Tuning a nanobody against nucleoid-associated protein A2Y78_01100

The target is nucleoid-associated protein A2Y78_01100 from Acidobacteriota, or possibly one domain of it: MNVAKLLQQAQQAQTQMQKALGELEVEGSAGGGLVRVRLNGLKDLKGVVIDAKALAGEEATLVEDLVVAAWQEASRLLEERSRELLARMGLPAGMSGLF

The site combines a glycine-rich turn, a neighboring loop and a helix bearing both acidic and hydrophobic side chains. The starting binder is a nanobody: QVQLVESGGGLVQAGGSLRLSCAVSGRTSNILVLGWFRQAPGKEREFVATIVWRNGYTLYADSVKGRFTISRDTAKNMVFLQMNSLKIEDTALYYCAVEERPRRRGGVYVYGFQYWGQGTQVTVSS

Structure prediction before any mutation:
């Protein structure tokens, strides 16, 4: 197998992985759903939803802490779902950590 | 530390009603939300309803909206779940749970429902 063919196969695998991860979305939440954060498999932030009525009168630091907590939950779910997705595609489970 | 004790479960016919209670004790000063969750045999635990401790704002799972009502009595440190129009699919072990305000610990936030009761069984028969 020549070097050019190995490079082509690696590029095709990377493209397939990036496409699949880009289509994978997760949502993390904190405060029982008061703040929700959506990420995709490429770690793009797709949205943040804050329940303003439920958090009325609270300090900004609580809202900030809830956003960070929801992001941490979304990131944990993403690691889990990305690993499962890559395994289904026949890709090494460790490749999810490259993104 | 927070302790939770559920009560009020039982056997009820479809279309009937039950009221679950949750007694909350211990350090309550950092409580953000209290919630009800349920787990049917062979299924993952699922969210039912939450109430914000400070202001009483409520959230419900779509499957129980209009049938279940969560409420609280802050003077007695009690949370309730009024369940009306019960269906066979509502059969589950129901848990009361508490989420405290998020706190930092070594650069990582501690979050989520940290304290759980032992649960109370609700069985809905045809």
């Amino acid at each position: 197998m020549n070097v050019a063919k190995l490079l082509q196969q690696a590029q095709q695998a990377q493209t397939q992985m990036q496409k699949a991860l880009g289509e994978l979305e997760v949502e993390g939440s904190a405060g029982g759903g008061l703040v929700r954060v959506r990420l995709n498999g490429l770690k793009d932030l797709k949205g943040v939803v804050i329940d303003a009525k439920a958090l009325a009168g609270e300090e900004a630091t609580l809202v900030e802490d809830l956003v960070v907590a929801a992001w941490q939950e979304a990131s944990r779910l993403l690691e889990e779902r990305s690993r499962e997705l890559l395994a289904r595609m026949g890709l090494p489970a460790g490749m999810s950590g490259l993104f | 530390q927070v302790q939770l004790v559920e009560s009020g479960g039982g056997l009820v016919q479809a279309g009937g009603s039950l009221r679950l209670s949750c007694a909350v004790s211990g350090r309550t000063s950092n409580i953000l939300v209290l919630g009800w969750f349920r787990q049917a045999p062979g299924k993952e635990r699922e969210f039912v309803a939450t109430i914000v401790w400070r202001n009483g704002y409520t959230l419900y799972a779509d499957s129980v909206k209009g049938r279940f009502t969560i409420s609280r009595d802050t003077a007695k440190n009690m949370v309730f779940l009024q369940m009306n129009s019960l269906k066979i699919e509502d059969t589950a072990l129901y848990y009361c749970a508490v989420e405290e305000r998020p706190r930092r610990r070594g650069g990582v936030y501690v979050y989520g429902f940290q304290y759980w009761g032992q649960g109370t069984q609700v069985t809905v028969s045809s």

All structures and binding effects here come from computation, not measurement. Numbering is sequential along each chain. Substituted residues belong to the nanobody, mostly its binding loops (CDR1 to CDR3), and the residues they touch belong to the target. Each variant is built on the best design so far, the template.

1. What does Arg104→Phe/Tyr109→Arg do in CDR3? Arg104 forms a salt bridge with target Asp65, while Tyr109 touches Asp65, Val68 and Gln72. The pair is predicted to boost binding and becomes the template. Phe104 lies against Asp65, Val68, Ala69 and Gln72, and Arg109 hydrogen-bonds to Gln72. Coverage of the helix may improve, though neither substitution can take sole credit.

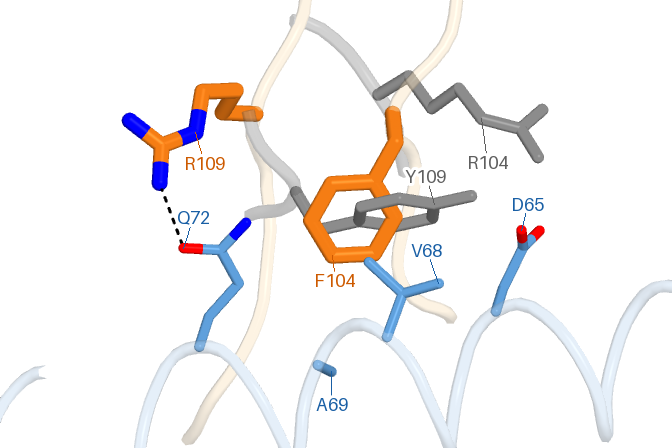
Arg104→Phe/Tyr109→Arg, with old side chains gray, new ones orange, and target Asp65, Val68, Ala69 and Gln72 blue. Here and below, any dashes link polar atoms that lie close in one sampled model; the description keeps to bonds found in a majority of the models.

2. How about Phe104→Met/Arg105→Phe/Tyr111→Met? Phe104 covers the helix, Arg105 pairs with Asp65, and Tyr111 rests on Ala69 and Gln72. This variant is predicted to diminish binding sharply. Met111 keeps tyrosine's partners, but positions 104 and 105 disengage, possibly explaining the drop.

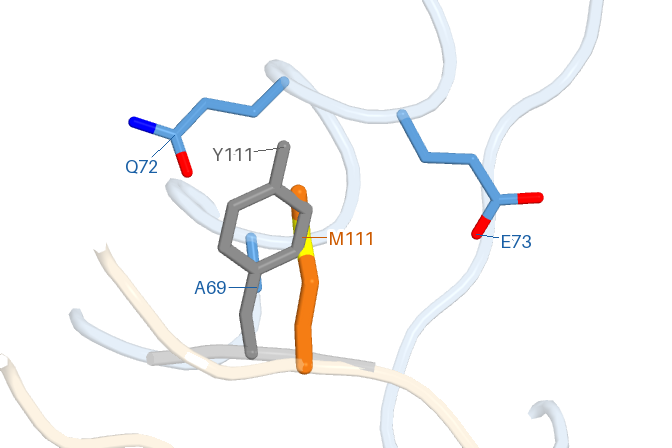
Tyr111→Met beside target Ala69, Gln72 and Glu73.

3. What follows from Leu32→Ile/Leu59→Asn/Phe104→Tyr? Leu32 in CDR1 touches target Leu66, Leu59 in CDR2 touches Gly33, and Phe104 sits on the helix. Predicted binding diminishes. Ile32 adds a contact with Leu62, but neither Asn59 nor Tyr104 holds on, which may outweigh that gain.

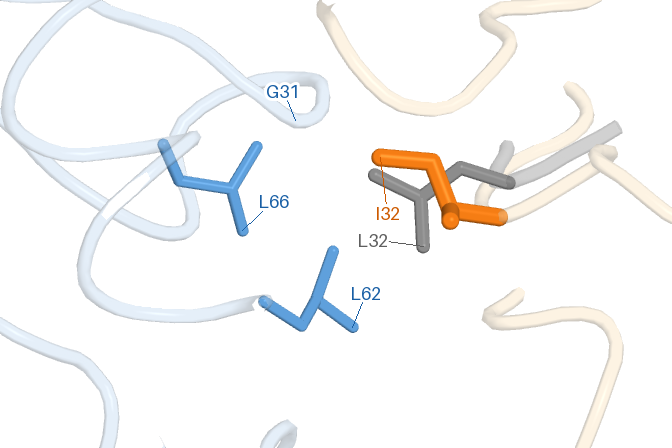
Leu32→Ile near target Gly31, Leu62 and Leu66.

4. How does Leu59→Phe/Phe113→Tyr fare? Both original residues meet the glycine turn, Leu59 at Gly33 and CDR3's Phe113 at Gly32. The substitutions are predicted to diminish binding. Phe59 reaches Leu34 and Asp51, while Tyr113 only grazes Gly32, perhaps because its hydroxyl hinders a close fit.

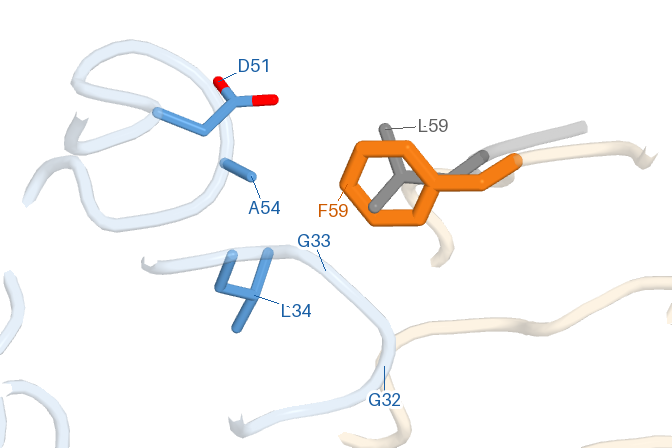
Leu59→Phe with target Gly33, Leu34 and Asp51.

5. What comes of Tyr57→Arg/Arg105→Ile? Tyr57 in CDR2 spans target Asp51, Lys53 and Ala54, and Arg105 pairs with Asp65. Binding is expected to diminish. Arg57 retains only Ala54, Ile105 finds no lasting partner, and nanobody Phe104 loses most of its helix contacts. Losses in either loop could be responsible.

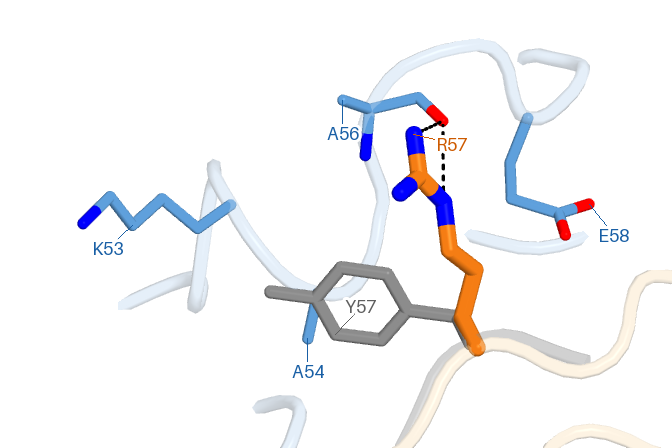
Tyr57→Arg near target Lys53 and Ala54, with the old binder overlaid on the new pose.

6. And Leu59→Thr/Glu99→Tyr/Tyr111→Ala? Leu59 touches Gly33, CDR3's Glu99 hydrogen-bonds to the backbone of Gly31 and Gly32, and Tyr111 meets Ala69 and Gln72. The trio is predicted to boost binding and is carried forward. Tyr99 packs against Gly31 and Leu66, while Thr59 sits free. Ala111 nestles among Ala30, Ala69 and Glu73, its backbone hydrogen-bonding to that of Gly31. Adding one ring and removing another may seat CDR3 more snugly between turn and helix.

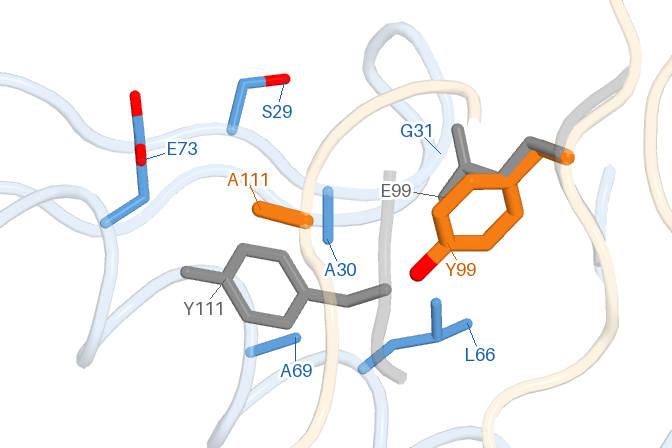
Glu99→Tyr/Tyr111→Ala around target Ala30, Gly31, Leu66 and Ala69, with the old binder overlaid on the new pose.

7. What happens with Arg103→Ile/Phe113→Leu? Arg103 in CDR3 has no regular partner, whereas Phe113 covers Gly31 and Gly32. Modelled binding diminishes greatly. Neither replacement engages the target. Glycines leave their backbone exposed, and a flat ring probably covers it better than branched leucine does.

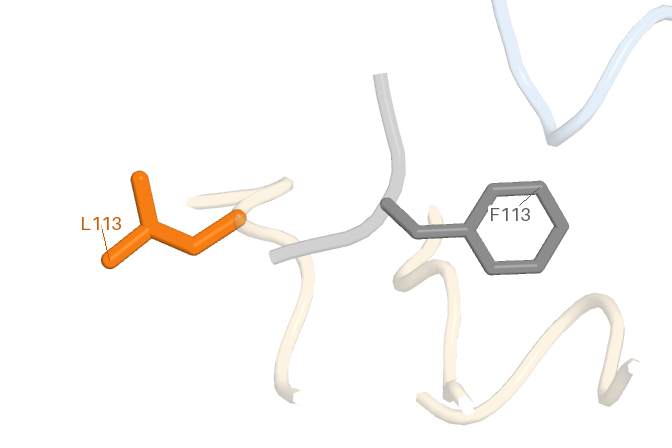
Phe113→Leu, with the old binder overlaid on the new pose.

8. Where does Arg54→Ser/Tyr99→Ile/Ala111→Ser lead? Arg54 in CDR2 forms a salt bridge with Glu58, while Tyr99 and Ala111 each touch turn and helix. The set is predicted to diminish binding severely. Ser54 hydrogen-bonds to Glu58, Ile99 keeps only Gly31, and Ser111 only Ala30. Nanobody Phe113 also leaves the turn, suggesting that this whole patch loosens.

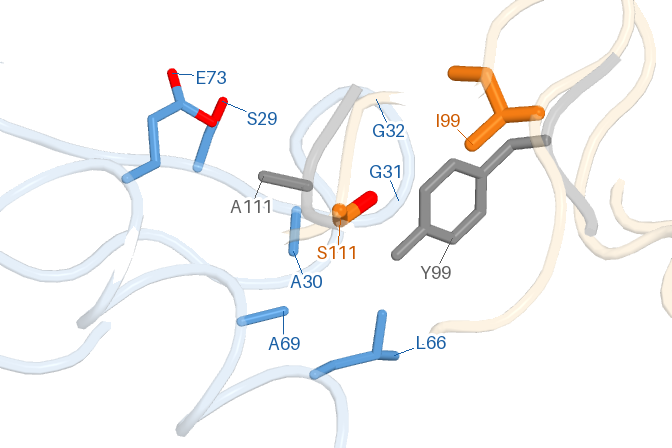
Tyr99→Ile/Ala111→Ser by target Ala30, Gly31, Leu66 and Ala69.

9. What does Tyr99→Leu do alone? The tyrosine lies against target Gly31 and Leu66. Predicted binding diminishes steeply. The complex cannot be modelled reliably, so contacts offer no explanation, but hydrophobicity alone seems insufficient here.

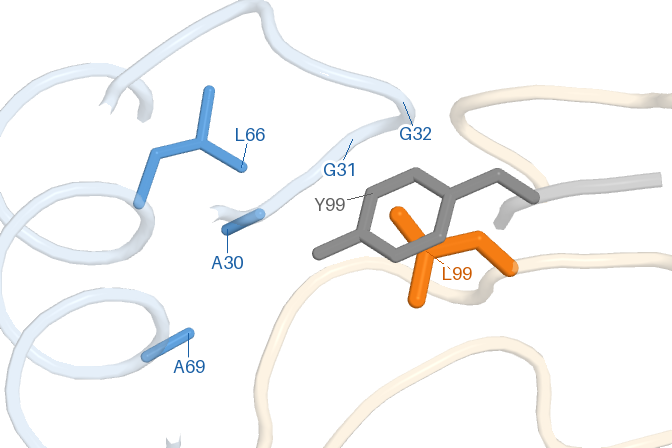
Tyr99→Leu with target Gly31, Gly32 and Leu66.

10. How does Arg54→Leu/Pro102→Ile/Phe104→Leu compare? Arg54 pairs with Glu58, CDR3's Pro102 rests on Leu62, Asp65 and Leu66, and Phe104 has no stable contact in this template. The variant is predicted to diminish binding markedly. Neither leucine engages, and Ile102 misses Leu62. Losing the salt bridge or proline's rigidity may be to blame.

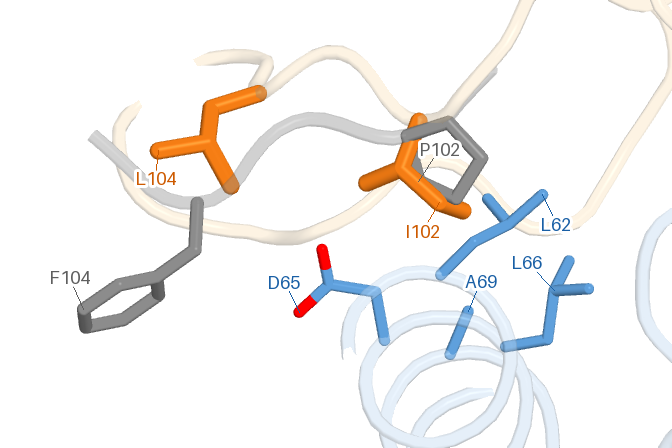
Pro102→Ile/Phe104→Leu near target Leu62, Asp65 and Leu66.

11. What about Val110→Lys, at a CDR3 position that just brushes Ala69? Predicted binding is essentially unchanged. Lysine brushes the same residue, so its charge probably stays in solvent. The template stays as it is.

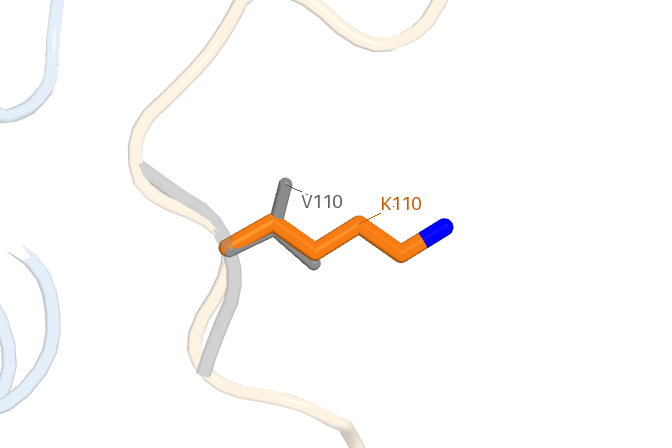
A close-up of Val110→Lys.

12. What results from Arg101→Lys/Arg103→Asp/Ala111→Val? Arg101 in CDR3 pairs with Glu58 and leans on Leu62, Arg103 is free, and Ala111 touches turn and helix. Computed binding holds about level, and the template stands. Lys101 keeps only Leu62, Asp103 approaches the like-charged Asp65, and Val111 disengages. These apparent losses do not explain the neutral result.

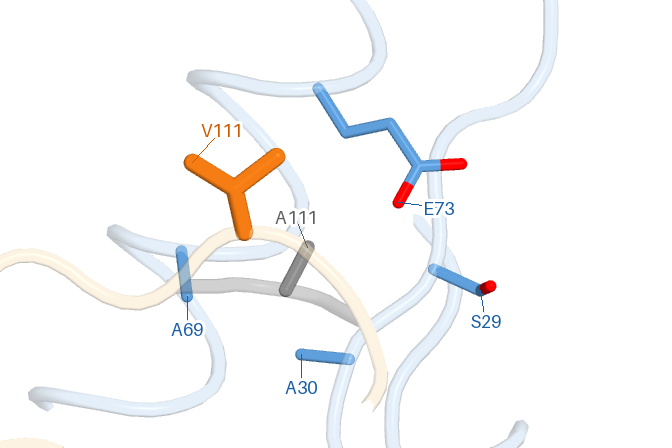
Ala111→Val beside target Ala30, Ala69 and Glu73.

13. How does Tyr57→Met/Arg101→Phe/Val110→Met turn out? Tyr57 touches Lys53 and Ala54, Arg101 meets Glu58 and Leu62, and Val110 skims Ala69. The combination is predicted to diminish binding. Only position 101's salt bridge disappears. Variant 12 tolerates that loss, so removing the charge altogether, or the ring at 57, may matter more.

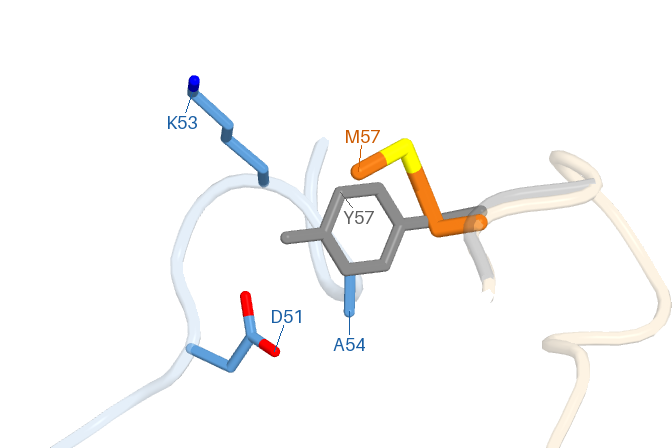
Tyr57→Met with target Asp51, Lys53 and Ala54.

14. What is the effect of Phe104→Arg, replacing a ring that has no firm partner? It is predicted to boost binding and joins the template. Arg104 packs against Thr61 and Asp65 and forms salt bridges with Glu64 and Asp65. A long, positive side chain likely suits this acidic patch better than an idle ring.

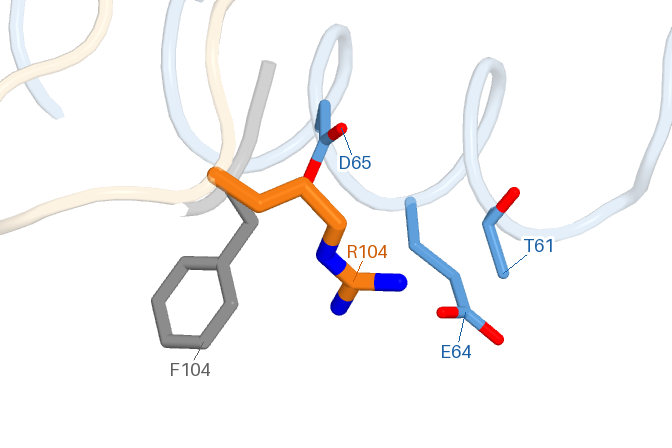
Phe104→Arg near target Thr61, Glu64 and Asp65.

15. What does Phe113→Leu do by itself? The ring covers target Gly31 and Gly32. Binding is predicted to diminish drastically. Leu113 loses both glycines, as in variant 7, supporting the idea that the turn favors a flat partner.

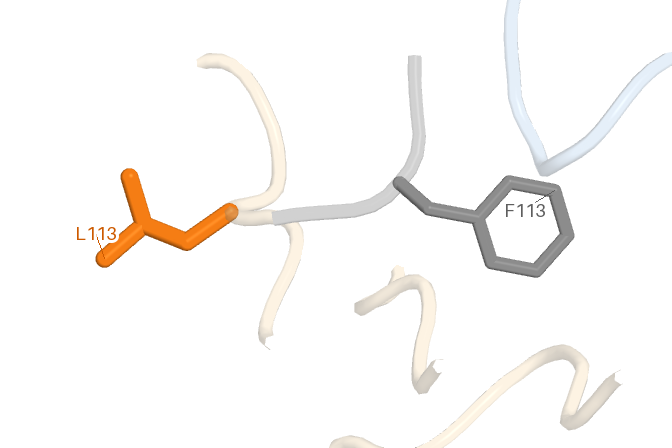
Phe113→Leu, with the old binder superimposed on the new pose.

16. How about Tyr99→Glu, restoring the starting residue where tyrosine touches Gly31 and Leu66? The reversal is predicted to diminish binding strongly. Glu99 regains its hydrogen bonds to the turn but misses Leu66, and nanobody Leu32 and Val33 lose target Leu34. Those bonds apparently cannot replace the ring's packing.

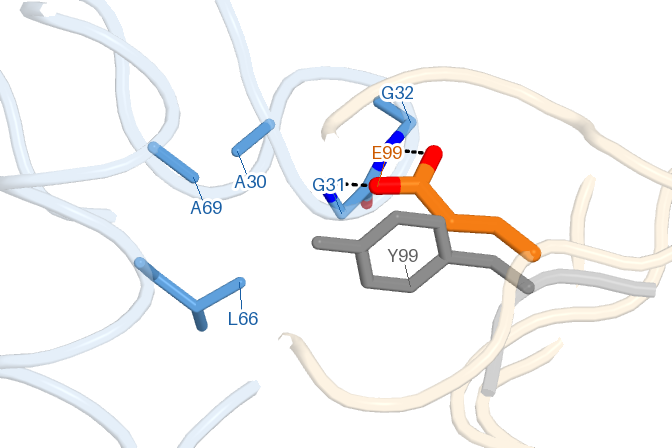
Tyr99→Glu beside target Gly31, Gly32 and Leu66.

17. What does Asn55→Phe/Tyr57→Trp/Gly107→Arg bring? Asn55 in CDR2 hydrogen-bonds to Ala54's backbone, Tyr57 touches Lys53 and Ala54, and the backbone of CDR3's Gly107 bonds to Gln72. Expected binding diminishes greatly. Trp57 keeps its partners, but Phe55 merely skims Ala54 and Ala56, and Arg107 detaches. The lost hydrogen bonds are a plausible cause.

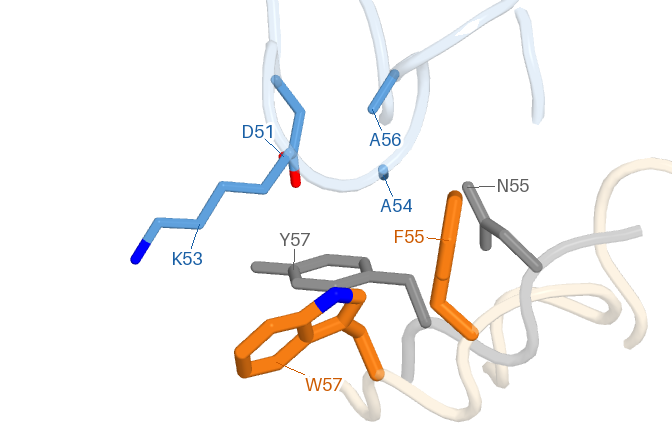
Asn55→Phe/Tyr57→Trp near target Asp51, Lys53, Ala54 and Ala56.

The best design is variant 14, predicted to bind far better than the start through a confidently modelled interface. With position 104 back at arginine, it carries Leu59→Thr/Glu99→Tyr/Tyr109→Arg/Tyr111→Ala: QVQLVESGGGLVQAGGSLRLSCAVSGRTSNILVLGWFRQAPGKEREFVATIVWRNGYTTYADSVKGRFTISRDTAKNMVFLQMNSLKIEDTALYYCAVYERPRRRGGVRVAGFQYWGQGTQVTVSS

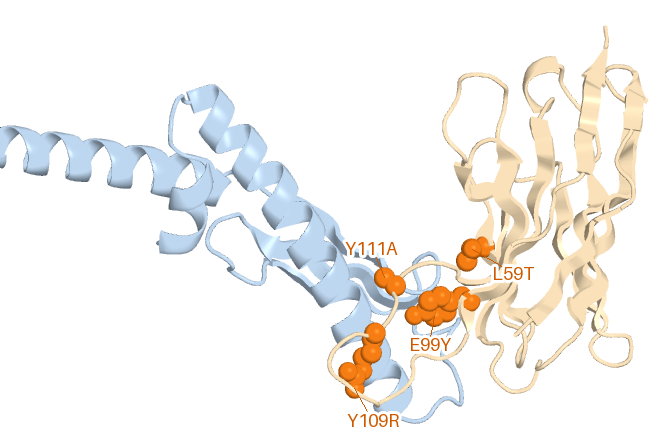
The final complex, with the target pale blue, the binder pale orange and side chains that differ from the start as orange spheres.

The predictions favor aromatic rings against the target's glycine turn and positive charge against its acidic helix. Single substitutions give the clearest support to nanobody Tyr99, Phe113 and Arg104.

The remaining preferences are less certain because they rest on combined substitutions. On the nanobody, they include hydrophobic Leu32 and Pro102 against target Leu66, arginines at 54 and 101 facing Glu58, and Arg109 facing Asp65. Tyr57 supplies a ring beside target Lys53, while compact Asn55, Gly107 and Ala111 make hydrogen bonds involving backbone. Position 110 tolerates lysine.

The predictions argue most directly against leucine or glutamate at nanobody position 99 and leucine at 113. More tentatively, they disfavor removing the charge at 54 or 105 and adding bulk at 55 and 107.